Engineer: The target is YdaS, the antitoxin of the Pseudoalteromonas YdaST toxin-antitoxin system: MIILEICPPSKKLYNTVRAAYAFKGDSLNKACEKIGVAPQNARQALHGAWAGEKAKQCVDQILEDCGLNSQGV

The starting nanobody, numbered sequentially along its chain, is: EVQLVESGGGLVQTGDSLRLSCAASGSTSGISIMAWFRQAPGKQRELVARVQSGEPPLYADFAKVRFTISRDTAKQTVYLQMSSLRPEDTAVYYCAVRAGLDAYWGQGTQVTVSS

Predicted structure:
């Protein structure tokens, strides 16, 4: 994940994801419903408060959904 | 960093038109998206419209017919032309831009539409 090399899970990453959704007219909470992720898990994973392989998969799914994964290249 | 200055807000009557402007200055070469948001009292801030290079403008449903977003890239300025204004359009309108991972927000300009 190119974006995670320069912005690891942190408050910055969380705010970056929220901005990405806002500029699409969406929100992290609404997007979580669409992709089947619990909003609180998404928030914890993006902040880095939840770690491990499942948390990484959650972050990767969100970054792909909001378009940051492709923008990082 | 990017500084944003909104202008053009004010008090108008139902049916009036109003044009908002937002000038970007500072490190503007990295700006990829320019947008307008609005926040009415007691409501969450919501996207009104955005422009992104190489893409058609994106509008919220309430804005599709009555509002037009445009950009003057040479002046690094984004506009929102609002027509047929209604009392429910009353809000603080914010200019916003994305540059890389960062988002920058203006101070907001008040639009008040009286009946």
């Amino acid at each position: 994940m190119i974006i995670l090399e320069i912005c690891p899970p942190s408050k910055k990453l969380y705010n970056t994801v929220r901005a990405a959704y806002a500029f699409k007219g969406d929100s992290l909470n609404k997007a979580c419903e669409k992709i089947g992720v619990a909003p609180q898990n998404a928030r914890q994973a993006l902040h880095g408060a939840w770690a491990g392989e499942k948390a990484k998969q959650c972050v990767d799914q969100i970054l792909e959904d909001c378009g940051l994964n492709s923008q990082g290249v | 960093e990017v500084q944003l200055v909104e202008s053009g807000g004010g008090l108008v009557q139902t049916g009036d038109s109003l044009r908002l402007s937002c000038a970007a200055s500072g490190s503007t070469s990295g700006i990829s998206i320019m947008a307008w948001f609005r926040q009415a009292p007691g409501k969450q801030r919501e996207l009104v419209a955005r422009v992104q290079s190489g893409e058609p403008p994106l509008y919220a449903d309430f804005a599709k017919v009555r509002f037009t977003i445009s950009r003057d890239t040479a002046k690094q300025t984004v506009y929102l032309q609002m027509s047929s204004l209604r009392p429910e359009d009353t809000a603080v309108y914010y200019c916003a831009v994305r540059a890389g991972l960062d988002a920058y927000w203006g101070q907001g300009t008040q639009v008040t539409v009286s009946s």

Analyst: All structures and outcomes here are computed predictions, untested by experiment.

Engineer: What does Arg50→Trp in the binder's CDR2 do?

Analyst: Predicted binding is far weaker. Arg50 hydrogen-bonds to the backbone of target Phe23, and the mutant has no reliable pose. A rigid indole probably cannot reproduce arginine's reach.

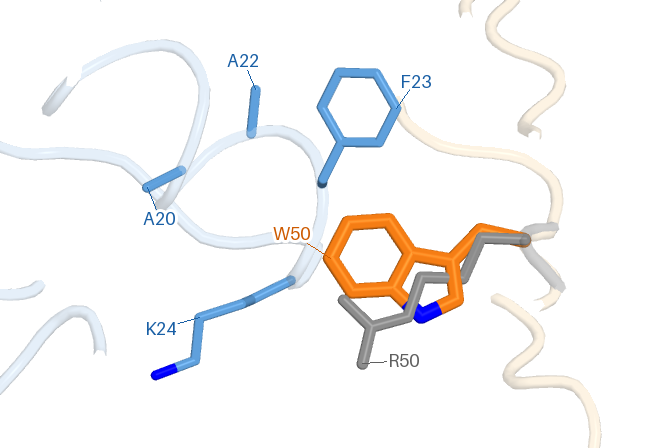
Arg50→Trp overlaid on the baseline pose near target Phe23 and Lys24, with the old side chain gray, the new orange and target residues blue. Throughout, dashed lines are the polar contacts of just the one model drawn; only those that persist from model to model count as bonds in the text.

Engineer: And Ala96→Glu in CDR3?

Analyst: It scores far below the baseline. Ala96 rests against target Phe23, whereas glutamate leaves the docking uncertain. A larger, charged group likely fits poorly beside that ring.

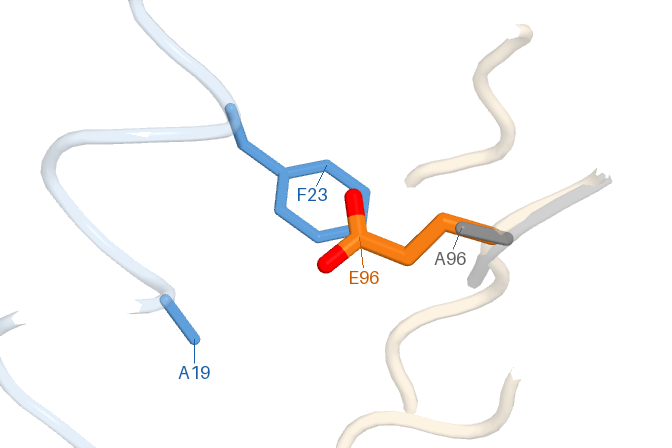
Ala96→Glu on the baseline pose, with target Ala19 and Phe23.

Engineer: What about Leu58→Lys, Val97→Leu, Arg98→Gly and Leu101→Tyr together?

Analyst: The design ranks far lower. In the baseline, Arg98 lies against target Ala20 and Phe23, and Leu101 against target Ile3, Ile6 and Thr16. No dependable complex emerges, and no single mutation can be blamed.

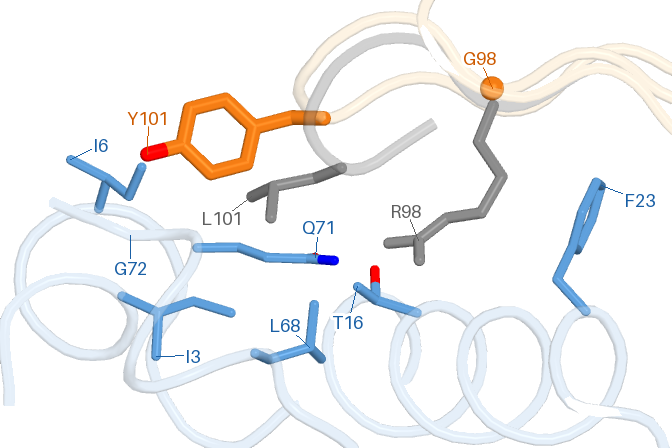
Leu101→Tyr and Arg98→Gly on the baseline pose, near target Ile3, Ile6 and Phe23.

Engineer: Leu58→Gln, Val97→Ile, Arg98→Leu and Ala103→Tyr?

Analyst: Predicted affinity decreases sharply. Apart from Arg98, the original residues only graze the target around its Phe23. The variant cannot be placed reliably, so the cause is unresolved.

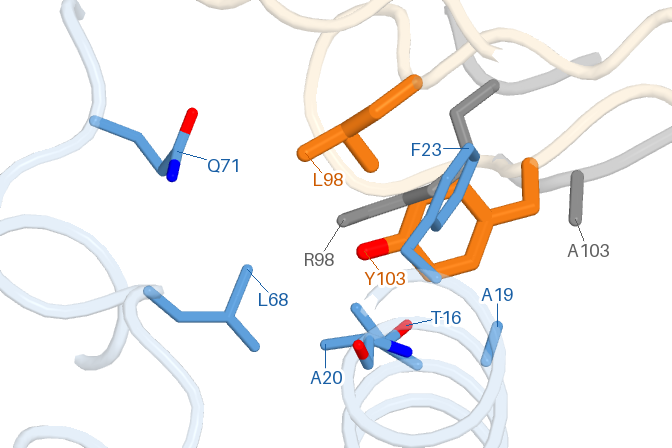
Ala103→Tyr and Arg98→Leu with target Ala19, Ala20 and Phe23.

Engineer: How do Val97→Gln, Arg98→Ser, Leu101→Ala and Asp102→Glu fare?

Analyst: They score far below the baseline, with no settled pose. Shortening binder residues 98 and 101 may remove packing, while glutamate may shift Asp102's salt bridge with target Lys12.

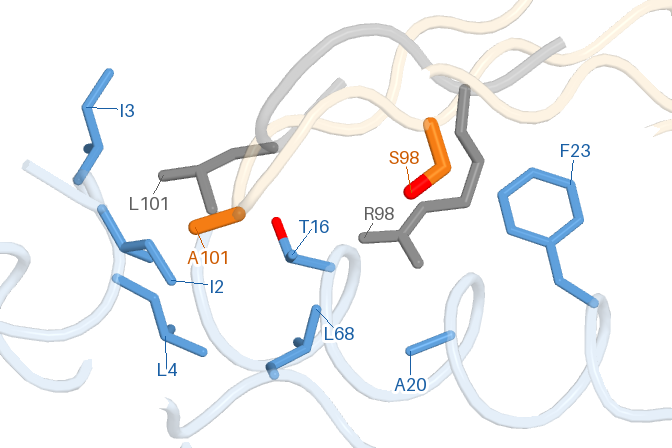
Leu101→Ala and Arg98→Ser with target Ile3, Thr16 and Phe23.

Engineer: Asp102→Ile alone?

Analyst: It is predicted to bind much more weakly. Isoleucine cannot pair with target Lys12 as aspartate does, and the pose becomes uncertain. Nonpolar bulk seems ill suited beside that charge.

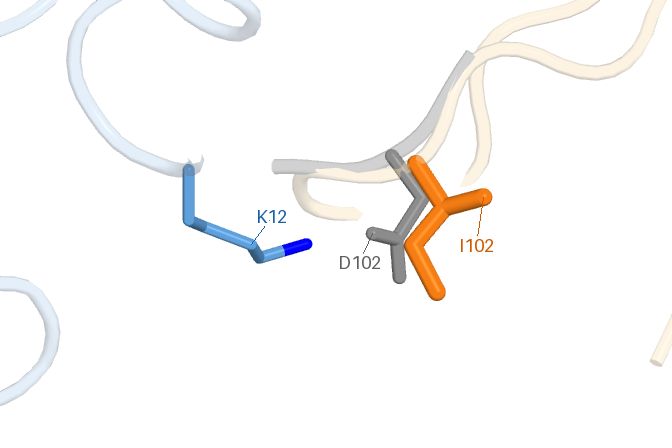
Asp102→Ile on the baseline pose, with target Lys12.

Engineer: What happens with Ala99→Val in CDR3?

Analyst: Predicted binding is about the same, so alanine stays. Neither side chain keeps a steady contact with the target.

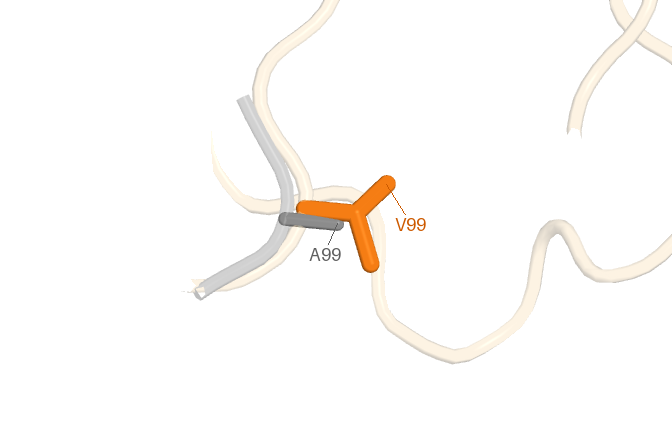
Ala99→Val, with no target residue close enough to draw.

Engineer: And Arg98→Asn?

Analyst: That ranks far lower, without a trustworthy pose. Arginine's long chain lies against target Ala20 and Phe23, a nonpolar surface that short, polar asparagine probably cannot cover.

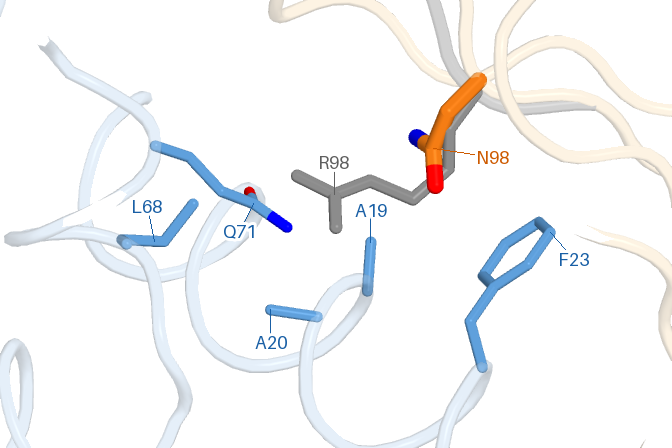
Arg98→Asn on the baseline pose, near target Ala20 and Phe23.

Engineer: What about Ile33→Pro in CDR1?

Analyst: Predicted affinity increases greatly, and this becomes the baseline. Both residues pack against target Phe23, while binder Leu101 gains contact with target Cys7. Proline restricts the backbone and may favor a useful loop shape, though the contacts alone hardly explain so large a gain.

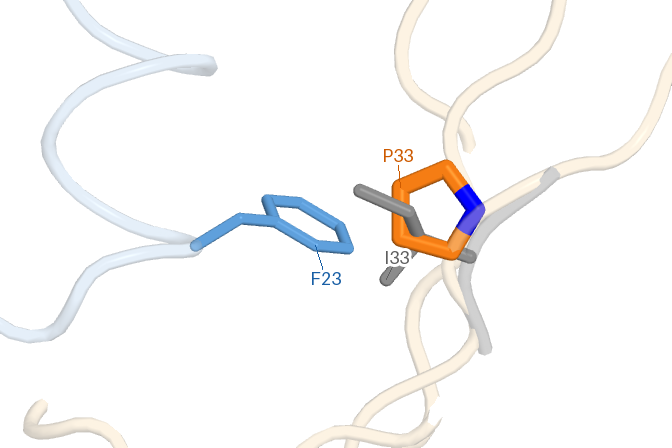
Ile33→Pro beside target Phe23.

Engineer: Ala35→Pro, Ala96→Ser, Arg98→Tyr and Leu101→Asn?

Analyst: Predicted binding is far weaker, and the docking is unresolved. The original residues at 35, 96 and 98 all meet target Phe23. Leu101 touches target Ile3, Ile6, Cys7, Lys12 and Thr16, with a backbone hydrogen bond to Thr16. Both patches may be disturbed.

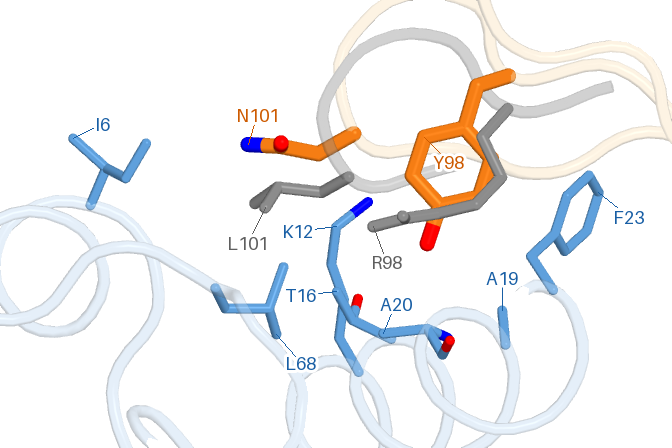
Leu101→Asn and Arg98→Tyr on the baseline pose, near target Ile6, Thr16 and Phe23.

Engineer: How does Arg98→Gly do by itself?

Analyst: It scores far below the baseline and yields no reliable complex. Glycine has no side chain to cover target Ala20 and Phe23, and it may also loosen CDR3.

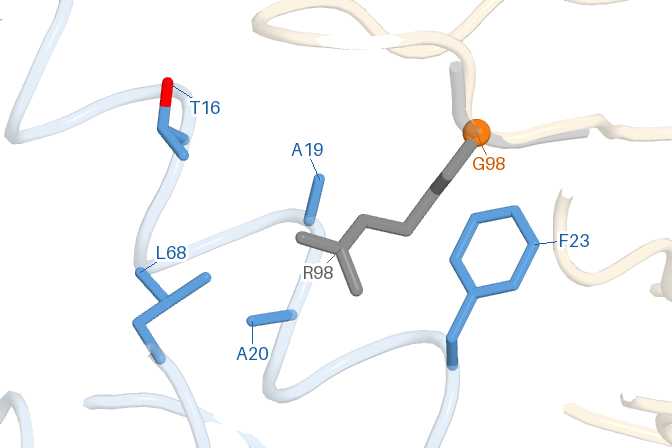
Arg98→Gly on the baseline pose, with target Ala20 and Phe23.

Engineer: Val97→Leu, Arg98→Tyr, Leu101→Gln and Ala103→Ile?

Analyst: Predicted affinity decreases steeply. The mutations replace two binder packing residues, Arg98 and Leu101, and two that merely brush the target. With no credible pose, their effects cannot be separated.

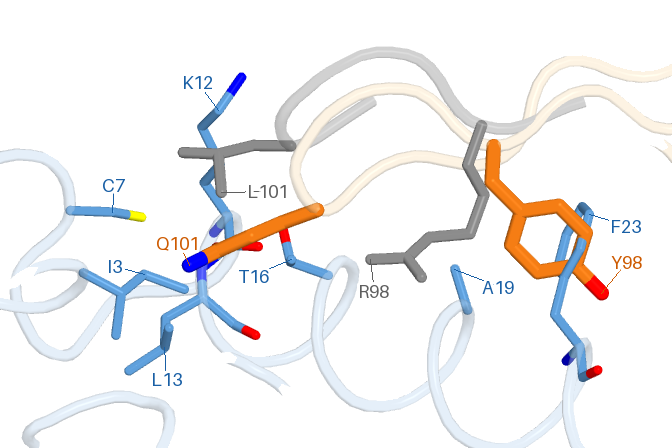
Leu101→Gln and Arg98→Tyr on the baseline pose, near target Ile3, Thr16 and Phe23.

Engineer: What about Gln52→Arg, Glu55→Arg, Arg98→Phe and Asp102→Asn?

Analyst: This design ranks higher and becomes the baseline. Phe98 keeps the contacts with target Ala20 and Phe23 and adds Ala19, Leu68 and Val73, a nonpolar patch that plausibly suits an aromatic ring. Binder Pro33 also reaches Val73. Asn102 swaps the salt bridge to target Lys12 for a hydrogen bond. At positions previously without steady contact, Arg52 grazes target Gly72 and Val73, and Arg55 target Gln71. No one mutation can take the credit.

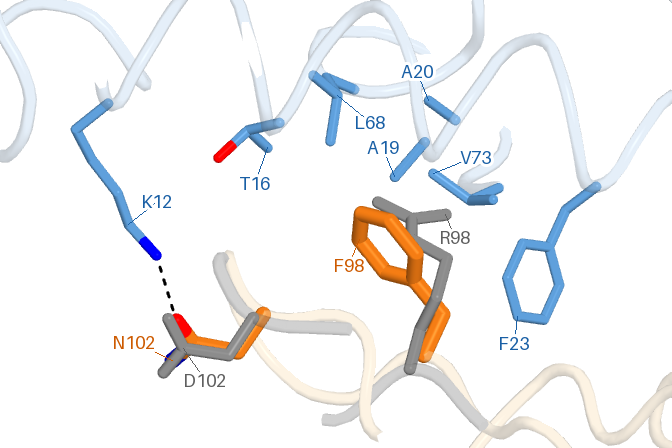
Arg98→Phe and Asp102→Asn with target Lys12, Phe23, Leu68 and Val73.

Engineer: Ala103→Leu in CDR3?

Analyst: It is predicted to bind far more weakly. Alanine only skims target Ala19 and Phe23, while leucine packs against both, so the contacts don't explain the loss. The bulk may strain the loop.

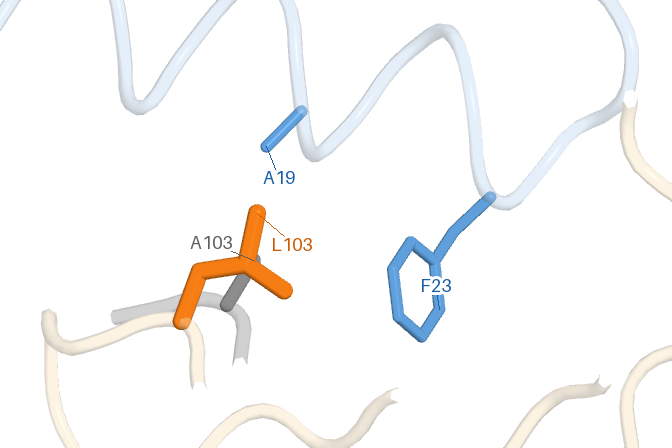
Ala103→Leu beside target Ala19 and Phe23.

Engineer: And Pro33→Ile, Leu58→Tyr, Ala99→Asp and Asn102→Ala?

Analyst: Predicted binding is weaker. Ile33 keeps target Phe23 but loses Val73, Tyr58 gives up leucine's contact with target Lys24, and Ala102 loses the hydrogen bond to target Lys12. Residue 99 still makes no steady contact. Binder Arg50, Phe98 and Leu101 also lose packing with target Phe23, Val73 and Thr16, respectively, suggesting a generally looser fit.

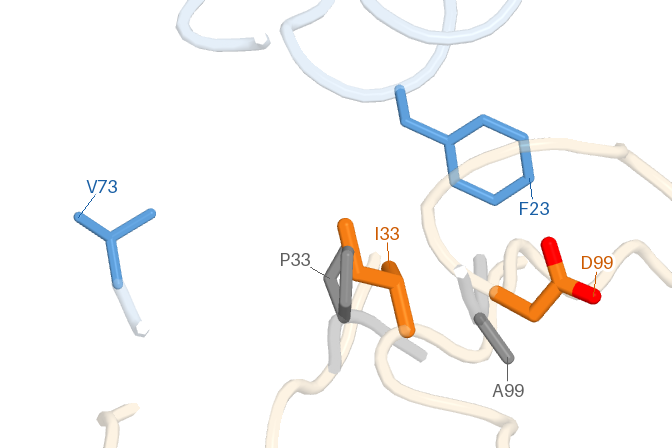
Pro33→Ile and Ala99→Asp with target Phe23 and Val73.

Engineer: What does Val97→Leu do alone?

Analyst: It ranks far lower, with no dependable pose. Val97 hardly touches target Phe23, so direct contact offers little explanation. Its shape may help support CDR3.

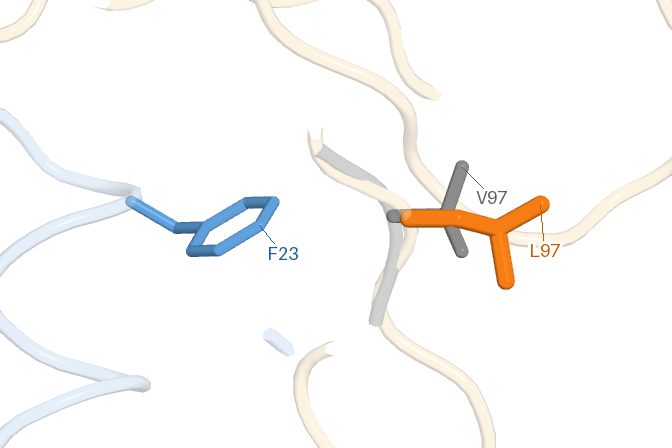
Val97→Leu on the baseline pose, with target Phe23.

Engineer: Ser32→Asn in CDR1?

Analyst: It scores about level with the baseline, so serine stays. Neither residue steadily touches the target. Binder Phe98 trades target Leu68 for Thr16, and binder Arg50 loses its hydrogen bond to target Phe23, without evident net cost.

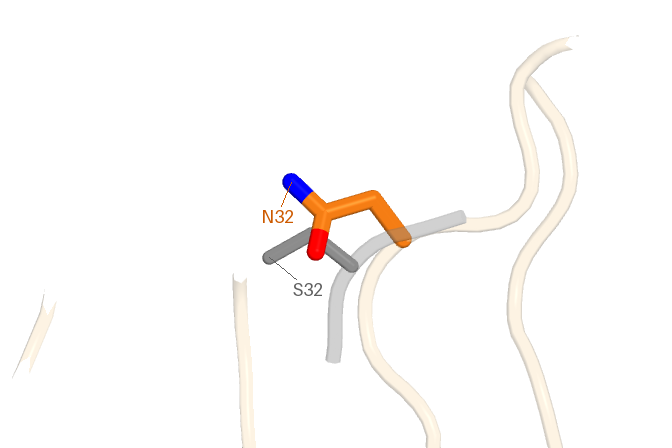
Ser32→Asn, with no target residue near enough to show.

Engineer: How about Gly100→Asn in CDR3?

Analyst: Predicted affinity increases, and the mutation is kept. Glycine has no steady contact, and asparagine just brushes target Lys12. Meanwhile, binder Leu101 loses target Ile3, and binder Asn102 loses its hydrogen bond to Lys12. These contacts don't account for the gain, though replacing glycine may steady the loop.

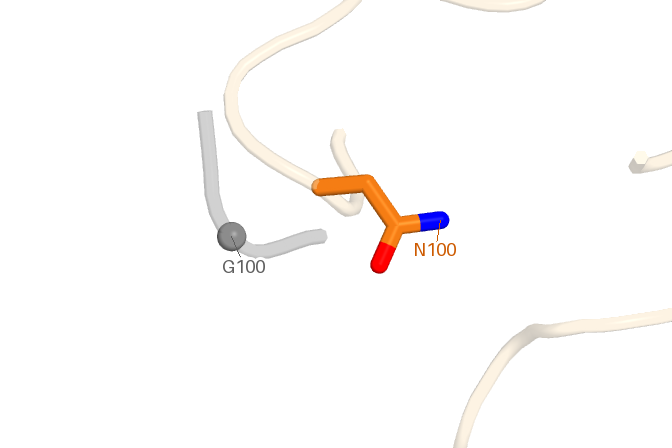
Gly100→Asn, with no target residue within drawing range.

Engineer: And Arg52→Leu in CDR2?

Analyst: That scores far below the baseline. Arginine lightly touches target Gln71, Gly72 and Val73. Leucine packs against Val73, and binder Phe98 gains target Thr16. The added packing doesn't explain the drop, but arginine's charge or reach may matter near the target's C-terminus.

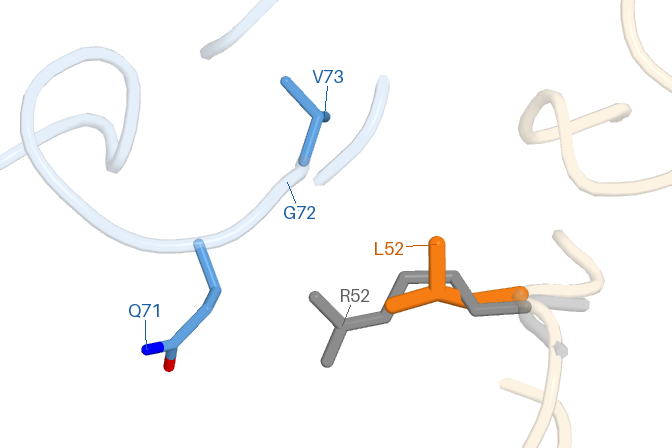
Arg52→Leu with target Gln71, Gly72 and Val73.

Engineer: Which design is best overall?

Analyst: The one carrying Ile33→Pro, Gln52→Arg, Glu55→Arg, Arg98→Phe, Gly100→Asn and Asp102→Asn. It ranks far higher than the start, with a confidently predicted interface: EVQLVESGGGLVQTGDSLRLSCAASGSTSGISPMAWFRQAPGKQRELVARVRSGRPPLYADFAKVRFTISRDTAKQTVYLQMSSLRPEDTAVYYCAVFANLNAYWGQGTQVTVSS

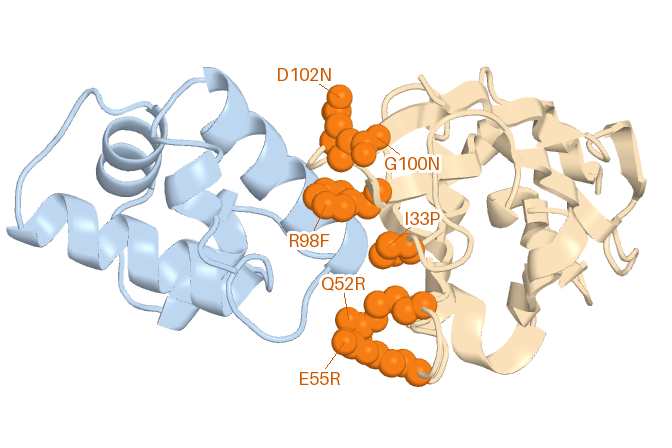
The final complex, with the target pale blue, the binder pale orange and the mutated side chains as orange spheres.

Engineer: What does this target want from a binder?

Analyst: The predictions favor enclosing target Phe23 with binder Pro33, small Ala35 and Ala96, aromatic Phe37 and Phe98, and Arg50, which also bonds to its backbone. Phe98 extends the nonpolar contact to target Ala19, Leu68 and Val73, while binder Leu101 covers target Ile6 and Thr16. At the edges, binder Leu47 and Leu58 meet target Gly25 and Lys24, and Arg55 hydrogen-bonds to the backbone of target Gln71.

Elsewhere in the binder, they favor arginine at 52, asparagine at 100 and a small polar residue at 102, though a salt bridge there is dispensable. They disfavor tryptophan at 50, glutamate at 96, glycine or asparagine at 98, isoleucine at 102, and leucine at 52, 97 or 103, even where it adds packing.